# Fitting a minibinder to an MFS transporter

How does a small protein grip a surface where greasy side chains lie among polar and charged ones? Burying hydrocarbon pays, but burying a polar group without a partner costs, and either must happen without crowding. Our target is an MFS transporter from a Gammaproteobacteria bacterium, possibly just one domain of it, and our binder has 66 residues.

Target sequence: MSIIVVVRKGGQAAIAADTLQSDDSLMLRAHHVRNHKKIMQLDENYLGLAGWAASQDIMESVIRNHKAQLDFSDRSTIFETMRRLHSIIKTDYHVDTNEEKDQPVESSQLSMLVANPQGIFEVDSYRTVSEYEKFWALGSGRNIALGAMHTLYDRLDSAAEIASGGVDAACEFDDGCALPANVFTISLK

Starting binder: SLEEKTKAEILEIIEGAADDTELEVLSKIFAAFDDSGIPVEEGAKFAAREMNSFMSRWEEVKAENN

Predicted starting complex, target first:
């Protein structure tokens, strides 16, 4: 369970995430776990991962071992990257590609937000890529964060402040999310 | 209260949203927040408290029309 958000405003993009790791009834906070991060950096791209805990280790390994095949620079290159990545994840990392009954395509079991100089993007587990105009959110706290960021968007000039506001709201009300938050900003081209 | 009125209005929007996309229903919910008259700081807390309930009800409405 988690909250990850992306915001763009005023020539800046921001990505933010909480730091809670949970396993059923067990809560692992930021001071319990060394180097736990939900946001990874690949060159100018920030990748915020949602879903099951192993996805972070898988993506770290993919970045280390397959970097030349990864291009997250815009909507179409993200799609082609995720298409290629699916085979690696399935074959080398043994990810179960069945997510739900009667799914039309295999799942990569990866859901993420991307922030980079081109914009803010979502990739779902079926590899649909969307580019968002203002903000978006993933994780158990997403609905709370979406409501809060909508309310804040026209009142704050900073993408980072809006993103922090979304994460803070999710951490206040969702039992799967907890502060502190990690926040990163990117200048939009 | 303004919150009770806004909540009732949003739940009515959701009851009619079985064929909406997520972005369409969110847009309608956000428009109701904007039109609610709730002061800004109170409105942010209201939205944060209620958004899970709203979206959960919408998922139920979609399932009921499947």
């Amino acid at each position: 369970m988690s909250i990850i958000v992306v915001v763009r405003k005023g020539g800046q993009a921001a990505i933010a995430a909480d730091t809670l790791q949970s396993d059923d009834s067990l809560m692992l906070r930021a001071h319990h776990v060394r180097n736990h991060k939900k946001i990874m950096q690949l060159d100018e791209n920030y990748l915020g991962l949602a879903g099951w805990a192993a996805s972070q280790d898988i993506m770290e390994s993919v970045i280390r071992n397959h970097k030349a095949q990864l291009d997250f620079s815009d909507r179409s290159t993200i799609f082609e990257t995720m298409r290629r990545l699916h085979s690696i994840i399935k074959t080398d990392y043994h990810v179960d590609t069945n997510e739900e009954k009667d799914q039309p395509v295999e799942s990569s079991q990866l859901s993420m937000l991307v922030a980079n100089p081109q914009g803010i993007f979502e990739v779902d587990s079926y590899r649909t890529v969307s580019e968002y105009e203002k903000f978006w959110a993933l994780g158990s706290g997403r609905n709370i964060a979406l409501g809060a960021m909508h309310t804040l968007y026209d009142r704050l000039d900073s993408a980072a402040e809006i993103a922090s506001g979304g994460v803070d709201a999710a951490c206040e009300f969702d039992d799967g999310c907890a502060l502190p938050a990690n926040v990163f900003t990117i200048s939009l081209k | 209260s303004l919150e009770e009125k806004t909540k009732a209005e949003i739940l009515e929007i959701i009851e009619g949203a079985a064929d909406d996309t997520e972005l369409e229903v969110l847009s309608k919910i956000f428009a109701a927040f904007d039109d609610s008259g709730i002061p800004v700081e109170e409105g942010a807390k209201f939205a944060a408290r209620e958004m899970n309930s709203f979206m959960s009800r919408w998922e139920e409405v979609k399932a009921e029309n499947n």

Every structure and binding effect here is inferred by computation, not observed. Each variant mutates the baseline, the best binder so far.

## R49N

Problem: The starting binder has no reliable pose, so R49, in its third helix, has no known partner. What does a shorter, neutral asparagine do?

Solution: The variant comes out behind in the prediction, and R49 stays. The pose remains uncertain, so contacts offer no explanation.

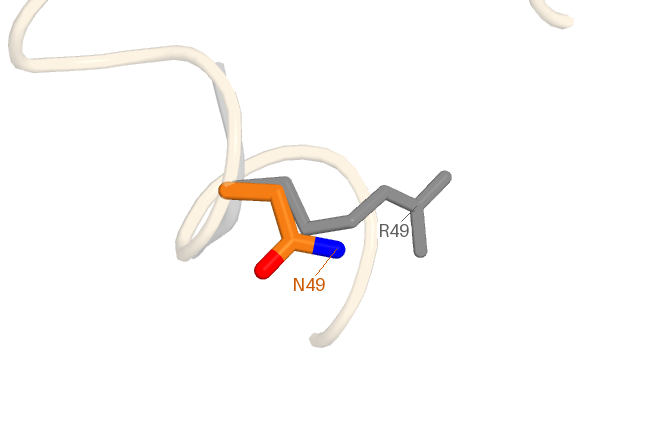
R49N, with the old binder laid onto the new pose and no target residue near enough to draw; close-ups show old side chains gray, new ones orange and target residues blue. Only one of the repeated predictions is pictured each time, with dashes for its possible hydrogen bonds; a bond that most other predictions lack is treated as absent in the text.

## G43L

Problem: G43, also in helix 3, has no side chain and no assignable contacts. What happens with leucine?

Solution: The modelled interaction gets stronger, and G43L enters the baseline. A pose emerges with L43 against target T151. Leucine probably supplies missing nonpolar surface while steadying the helix better than glycine.

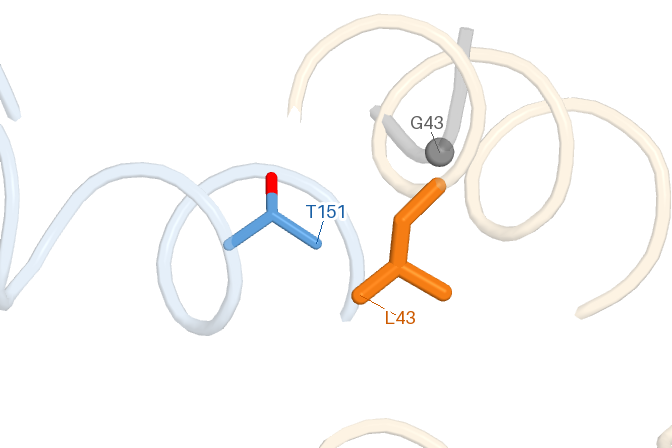
G43L beside target T151.

## F33L and L43F

Problem: F33, in helix 2, grazes target H150, and L43 rests on target T151. Can these binder positions trade side chains?

Solution: The swap is predicted to be very damaging and is dropped. The pose becomes unreliable, and this variant cannot tell us which mutation is responsible.

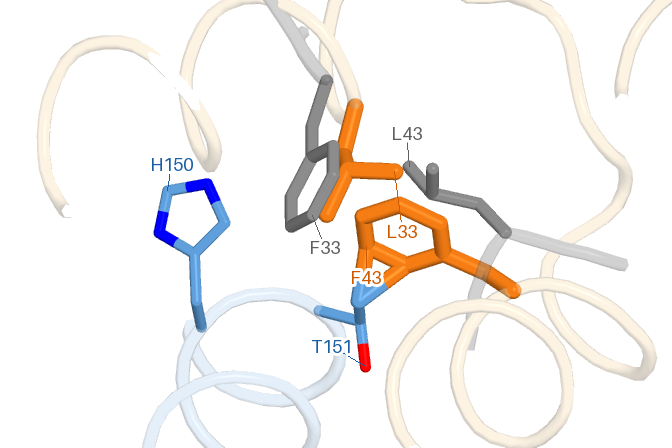
F33L and L43F with target H150 and T151.

## L23R

Problem: L23, in helix 2, lies against target Y132 and W136. How does arginine fare beside these rings?

Solution: This variant is expected to be a much weaker binder, with no dependable pose, so L23 remains. Arginine can stack on aromatics, but here it probably brings charge into a greasy contact.

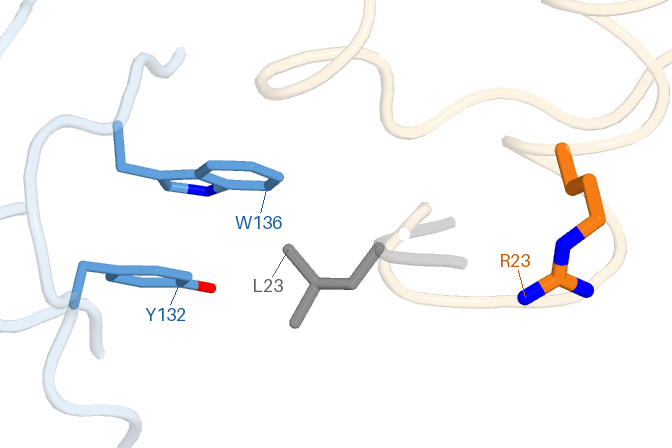
L23R laid onto the baseline pose, with target Y132 and W136.

## S56A

Problem: S56, in helix 3, makes no lasting contact with the target. Does changing it to alanine matter?

Solution: The mutation is predicted to be advantageous and is kept. A56 has no steady partner either, so contacts do not explain the gain; alanine's preference for helices might.

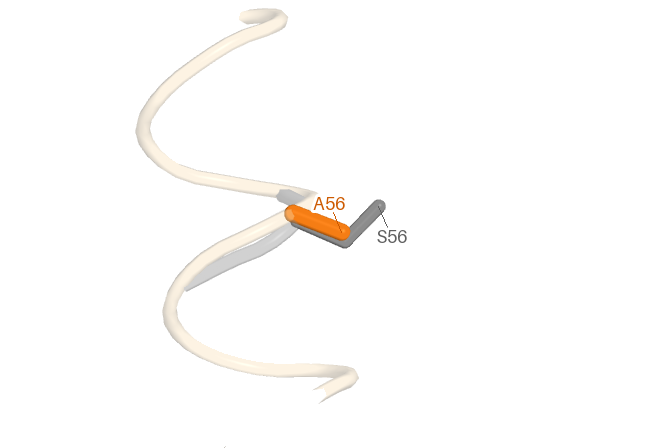
S56A, with no target residue near enough to draw.

## E22L and E41S

Problem: E22, in helix 2, leans on target W136 and forms a salt bridge with target R142. E41, in helix 3, brushes target R155. What follows when they become leucine and serine?

Solution: The modelled interaction gets far weaker, and both glutamates stay. No trustworthy pose survives. Losing the salt bridge is a plausible cause, although the two mutations are not tested separately.

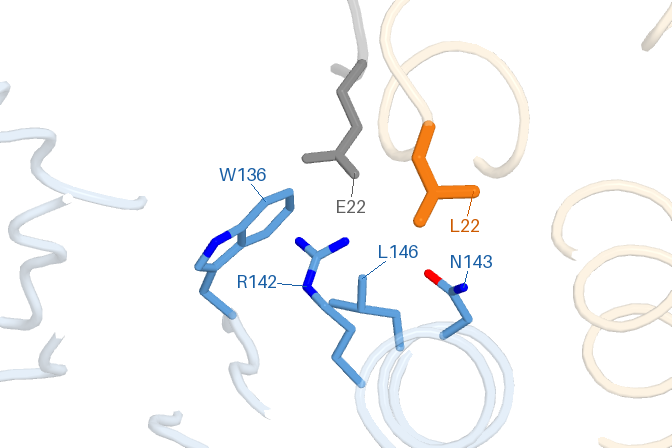
E22L laid onto the baseline pose, with target W136, R142, N143 and L146.

## M51L

Problem: M51, in helix 3, presses against target N143. Can leucine, similarly sized and nonpolar, stand in?

Solution: The variant comes out far behind in the prediction, leaving M51 in place. The pose is no longer certain, suggesting that branched leucine cannot follow methionine's slender, flexible path.

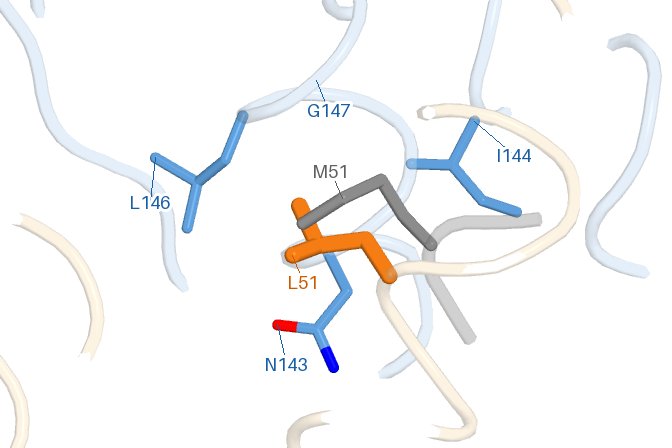
M51L with target N143, I144, L146 and G147.

## A44T

Problem: A44, in helix 3, only just reaches target T151. What does threonine's extra methyl and hydroxyl do?

Solution: We get what is expected to be a much stronger binder, and it becomes the baseline. T44 nestles against target A148 and L152 and hydrogen-bonds to target T151. Threonine apparently suits this mixed patch by offering both nonpolar contact and a polar partner.

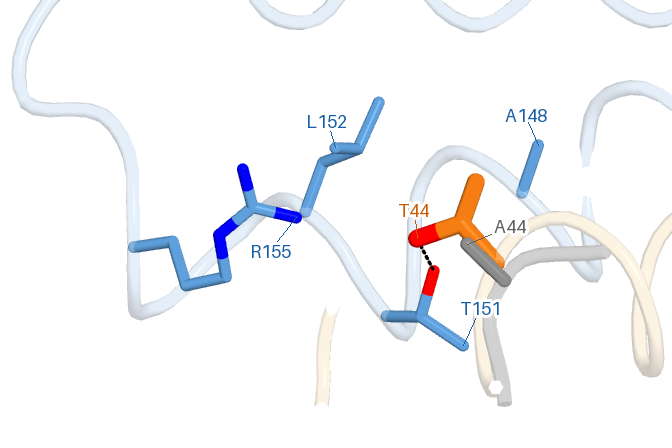
A44T with target A148, T151, L152 and R155.

## N52L

Problem: N52, in helix 3, hydrogen-bonds to target N143 and lies against target I144. How does leucine compare?

Solution: The modelled interaction weakens sharply, so N52 stays. L52 loses the hydrogen bond and only skims target I144. Hydrocarbon seems a poor substitute for the amide.

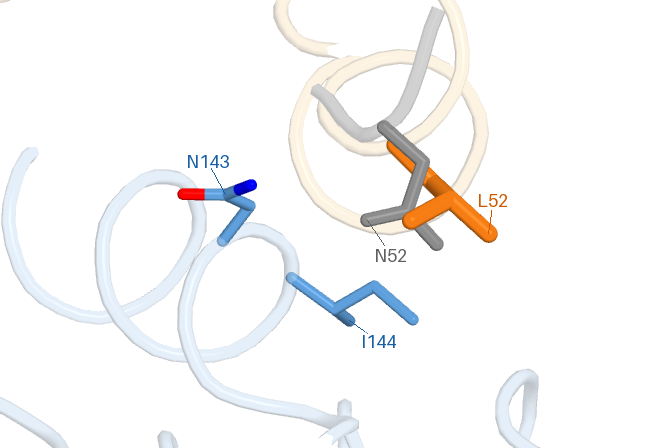
N52L with target N143 and I144.

## M51S

Problem: In this baseline, M51 covers target N143 and G147. What about a small, polar serine?

Solution: M51S is predicted to be highly damaging and is discarded. The binder has no settled pose, perhaps because serine is too short to cover this patch. Together with M51L, this suggests that both reach and shape matter.

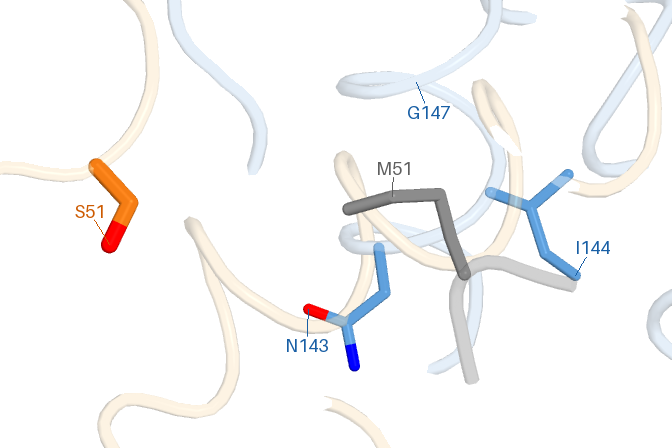
M51S laid onto the baseline pose, with target N143, I144 and G147.

## N52D

Problem: N52 engages target N143 and I144. Aspartate has nearly the same shape, but carries a charge. Are they interchangeable?

Solution: The prediction puts this variant far behind, without a credible pose, and we keep N52. Aspartate cannot donate a side-chain hydrogen bond, and its charge may be costly to bury. Like N52L, this points to the neutral amide.

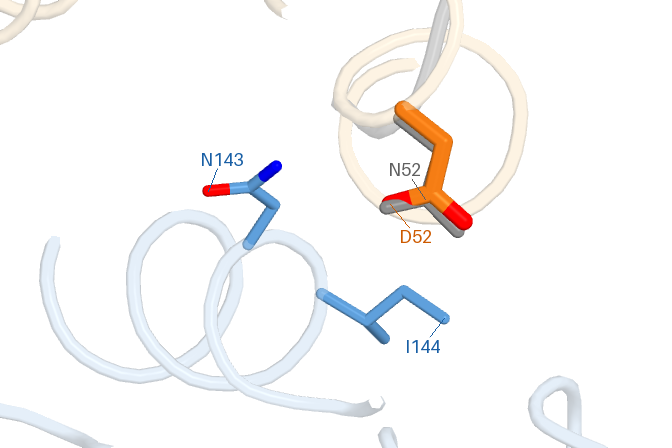
N52D with target N143 and I144.

## D34R

Problem: D34, in helix 2, hydrogen-bonds to target H150. What does arginine do there?

Solution: A far weaker binder is expected, so D34 is retained. The pose turns uncertain, plausibly because a long, positive donor replaces the short acceptor that suited the histidine.

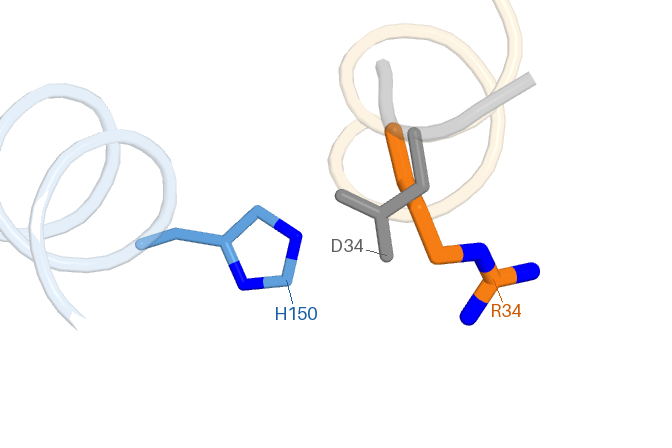
D34R beside target H150.

## F30Q

Problem: F30, in helix 2, sits against target F135, L146 and H150, and its backbone hydrogen-bonds to that histidine. How does glutamine fare?

Solution: The modelled interaction gets much weaker, and the mutation is set aside. No dependable pose remains. A flexible amide probably cannot replace a broad ring on this largely nonpolar patch.

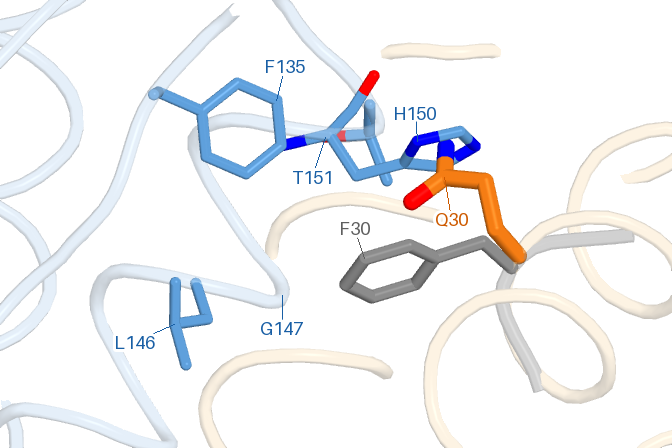
F30Q laid onto the baseline pose, with target F135, L146, G147, H150 and T151.

## L43F

Problem: L43 still rests on target T151. What does phenylalanine do without an accompanying mutation?

Solution: It is predicted to be severely damaging, so L43 stays. The pose is again unreliable, perhaps because the ring is too bulky. L43F could therefore account for the earlier swap's result, leaving the effect of F33L unknown.

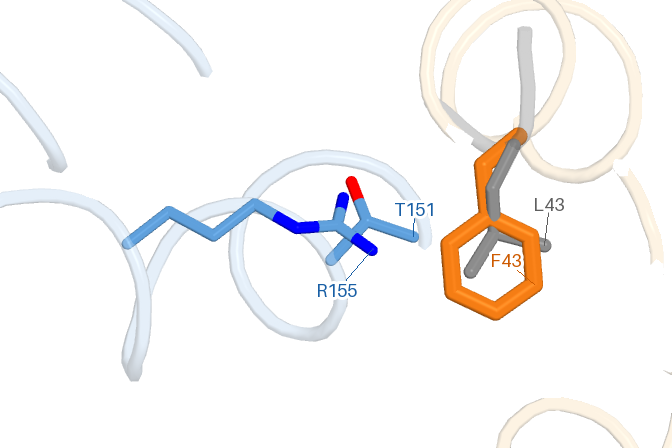
L43F with target T151 and R155.

## F30W and V40A

Problem: F30 contacts target F135, L146 and H150, while V40, at the start of helix 3, meets target R155. What if the first grows to tryptophan and the second shrinks to alanine?

Solution: The pair comes out ahead in the prediction, and both are carried forward. W30 still contacts target F135 and H150, keeps its backbone hydrogen bond, and now hydrogen-bonds to the backbone of target L146. A40 still meets target R155. Elsewhere, binder D34 settles against target H150, while binder L23 leaves target W136. Tryptophan may help by combining a ring with a donor, but neither mutation can be credited alone.

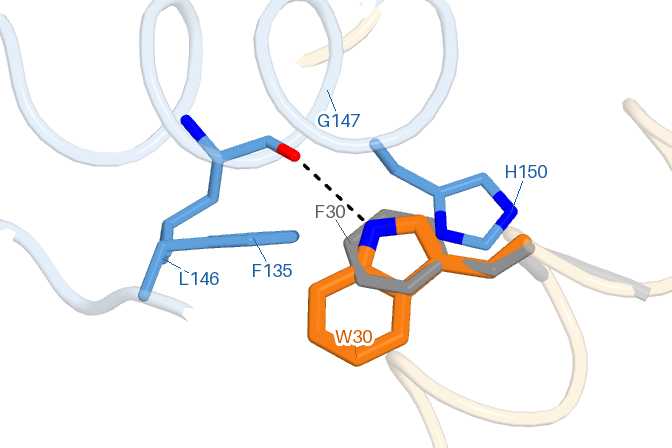
F30W with target F135, L146, G147 and H150.

## A47M and N52F

Problem: A47, in helix 3, lies against target G147, and N52 engages target N143 and I144. What do the larger methionine and phenylalanine do?

Solution: This variant is expected to bind far more weakly and is not kept. Its pose is unresolved. Crowding at target G147, loss of the amide, or both could be responsible.

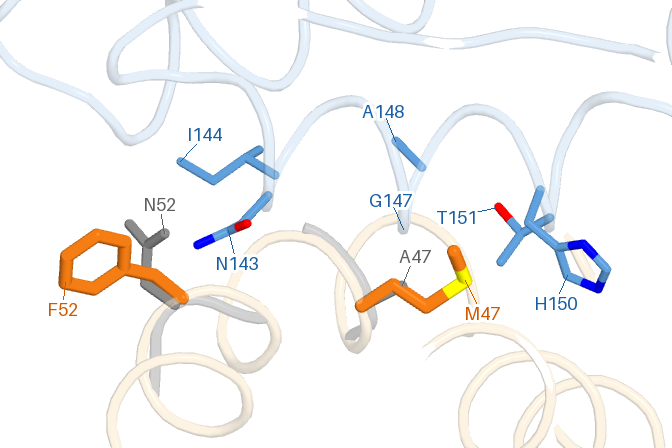
A47M and N52F laid onto the baseline pose, with target N143, I144, G147, A148, H150 and T151.

## L43I and N52I

Problem: L43 contacts target T151, and N52 contacts target N143 and I144. What happens with isoleucine at both positions?

Solution: The variant falls far behind in the prediction, and the baseline stands. The pose shifts: I43 has no steady partner, and I52 lands on target S158 and E161. Altered branching or the missing amide may unseat the helix; we cannot separate them.

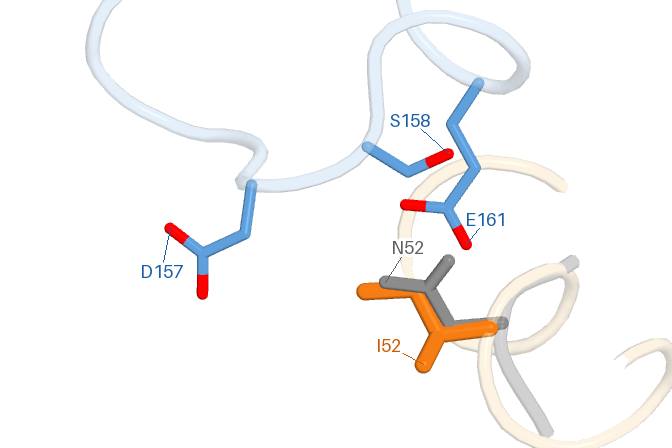
N52I, with the old binder laid onto the new pose, beside target D157, S158 and E161.

## What this target wants

The best design carries F30W, V40A, G43L, A44T and S56A. It has a confidently modelled interface and is expected to be a much stronger binder than the start.

Final binder: SLEEKTKAEILEIIEGAADDTELEVLSKIWAAFDDSGIPAEELTKFAAREMNSFMARWEEVKAENN

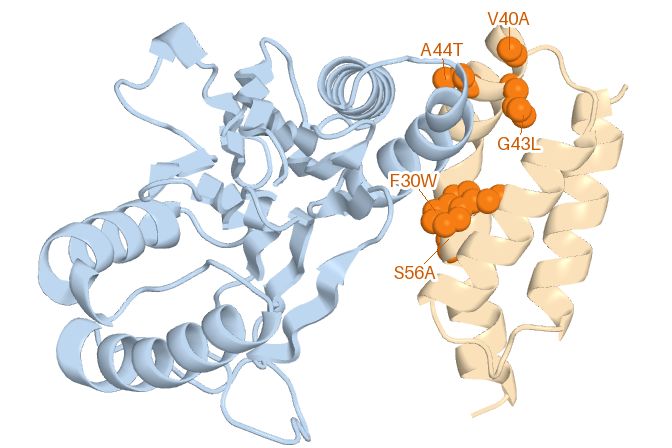
The final complex, with the target pale blue, the binder pale orange and mutated side chains as orange spheres.

In binder helix 2, the predictions favor an aromatic at position 30 against target F135 and H150, and a short acceptor, D34, for that histidine. E22 pairs with target R142, and L26 covers target W136. Leucine is favored over arginine at position 23, although its contact does not persist.

In helix 3, they favor leucine at 43 and threonine at 44 around target T151, flexible methionine at 51 over target N143 and G147, and a neutral amide at 52 for target N143. Binder A40 and A47 fit against target R155 and G147 respectively, binder A48 and R49 meet target F173, and binder M55 touches target N143. Away from the interface, alanine is preferred to serine at 56.

The predictions argue against a ring at binder position 43, glutamine at 30, charge reversal at 34, and even conservative-looking replacements at 51 and 52. Here, similar size or polarity does not make two side chains interchangeable.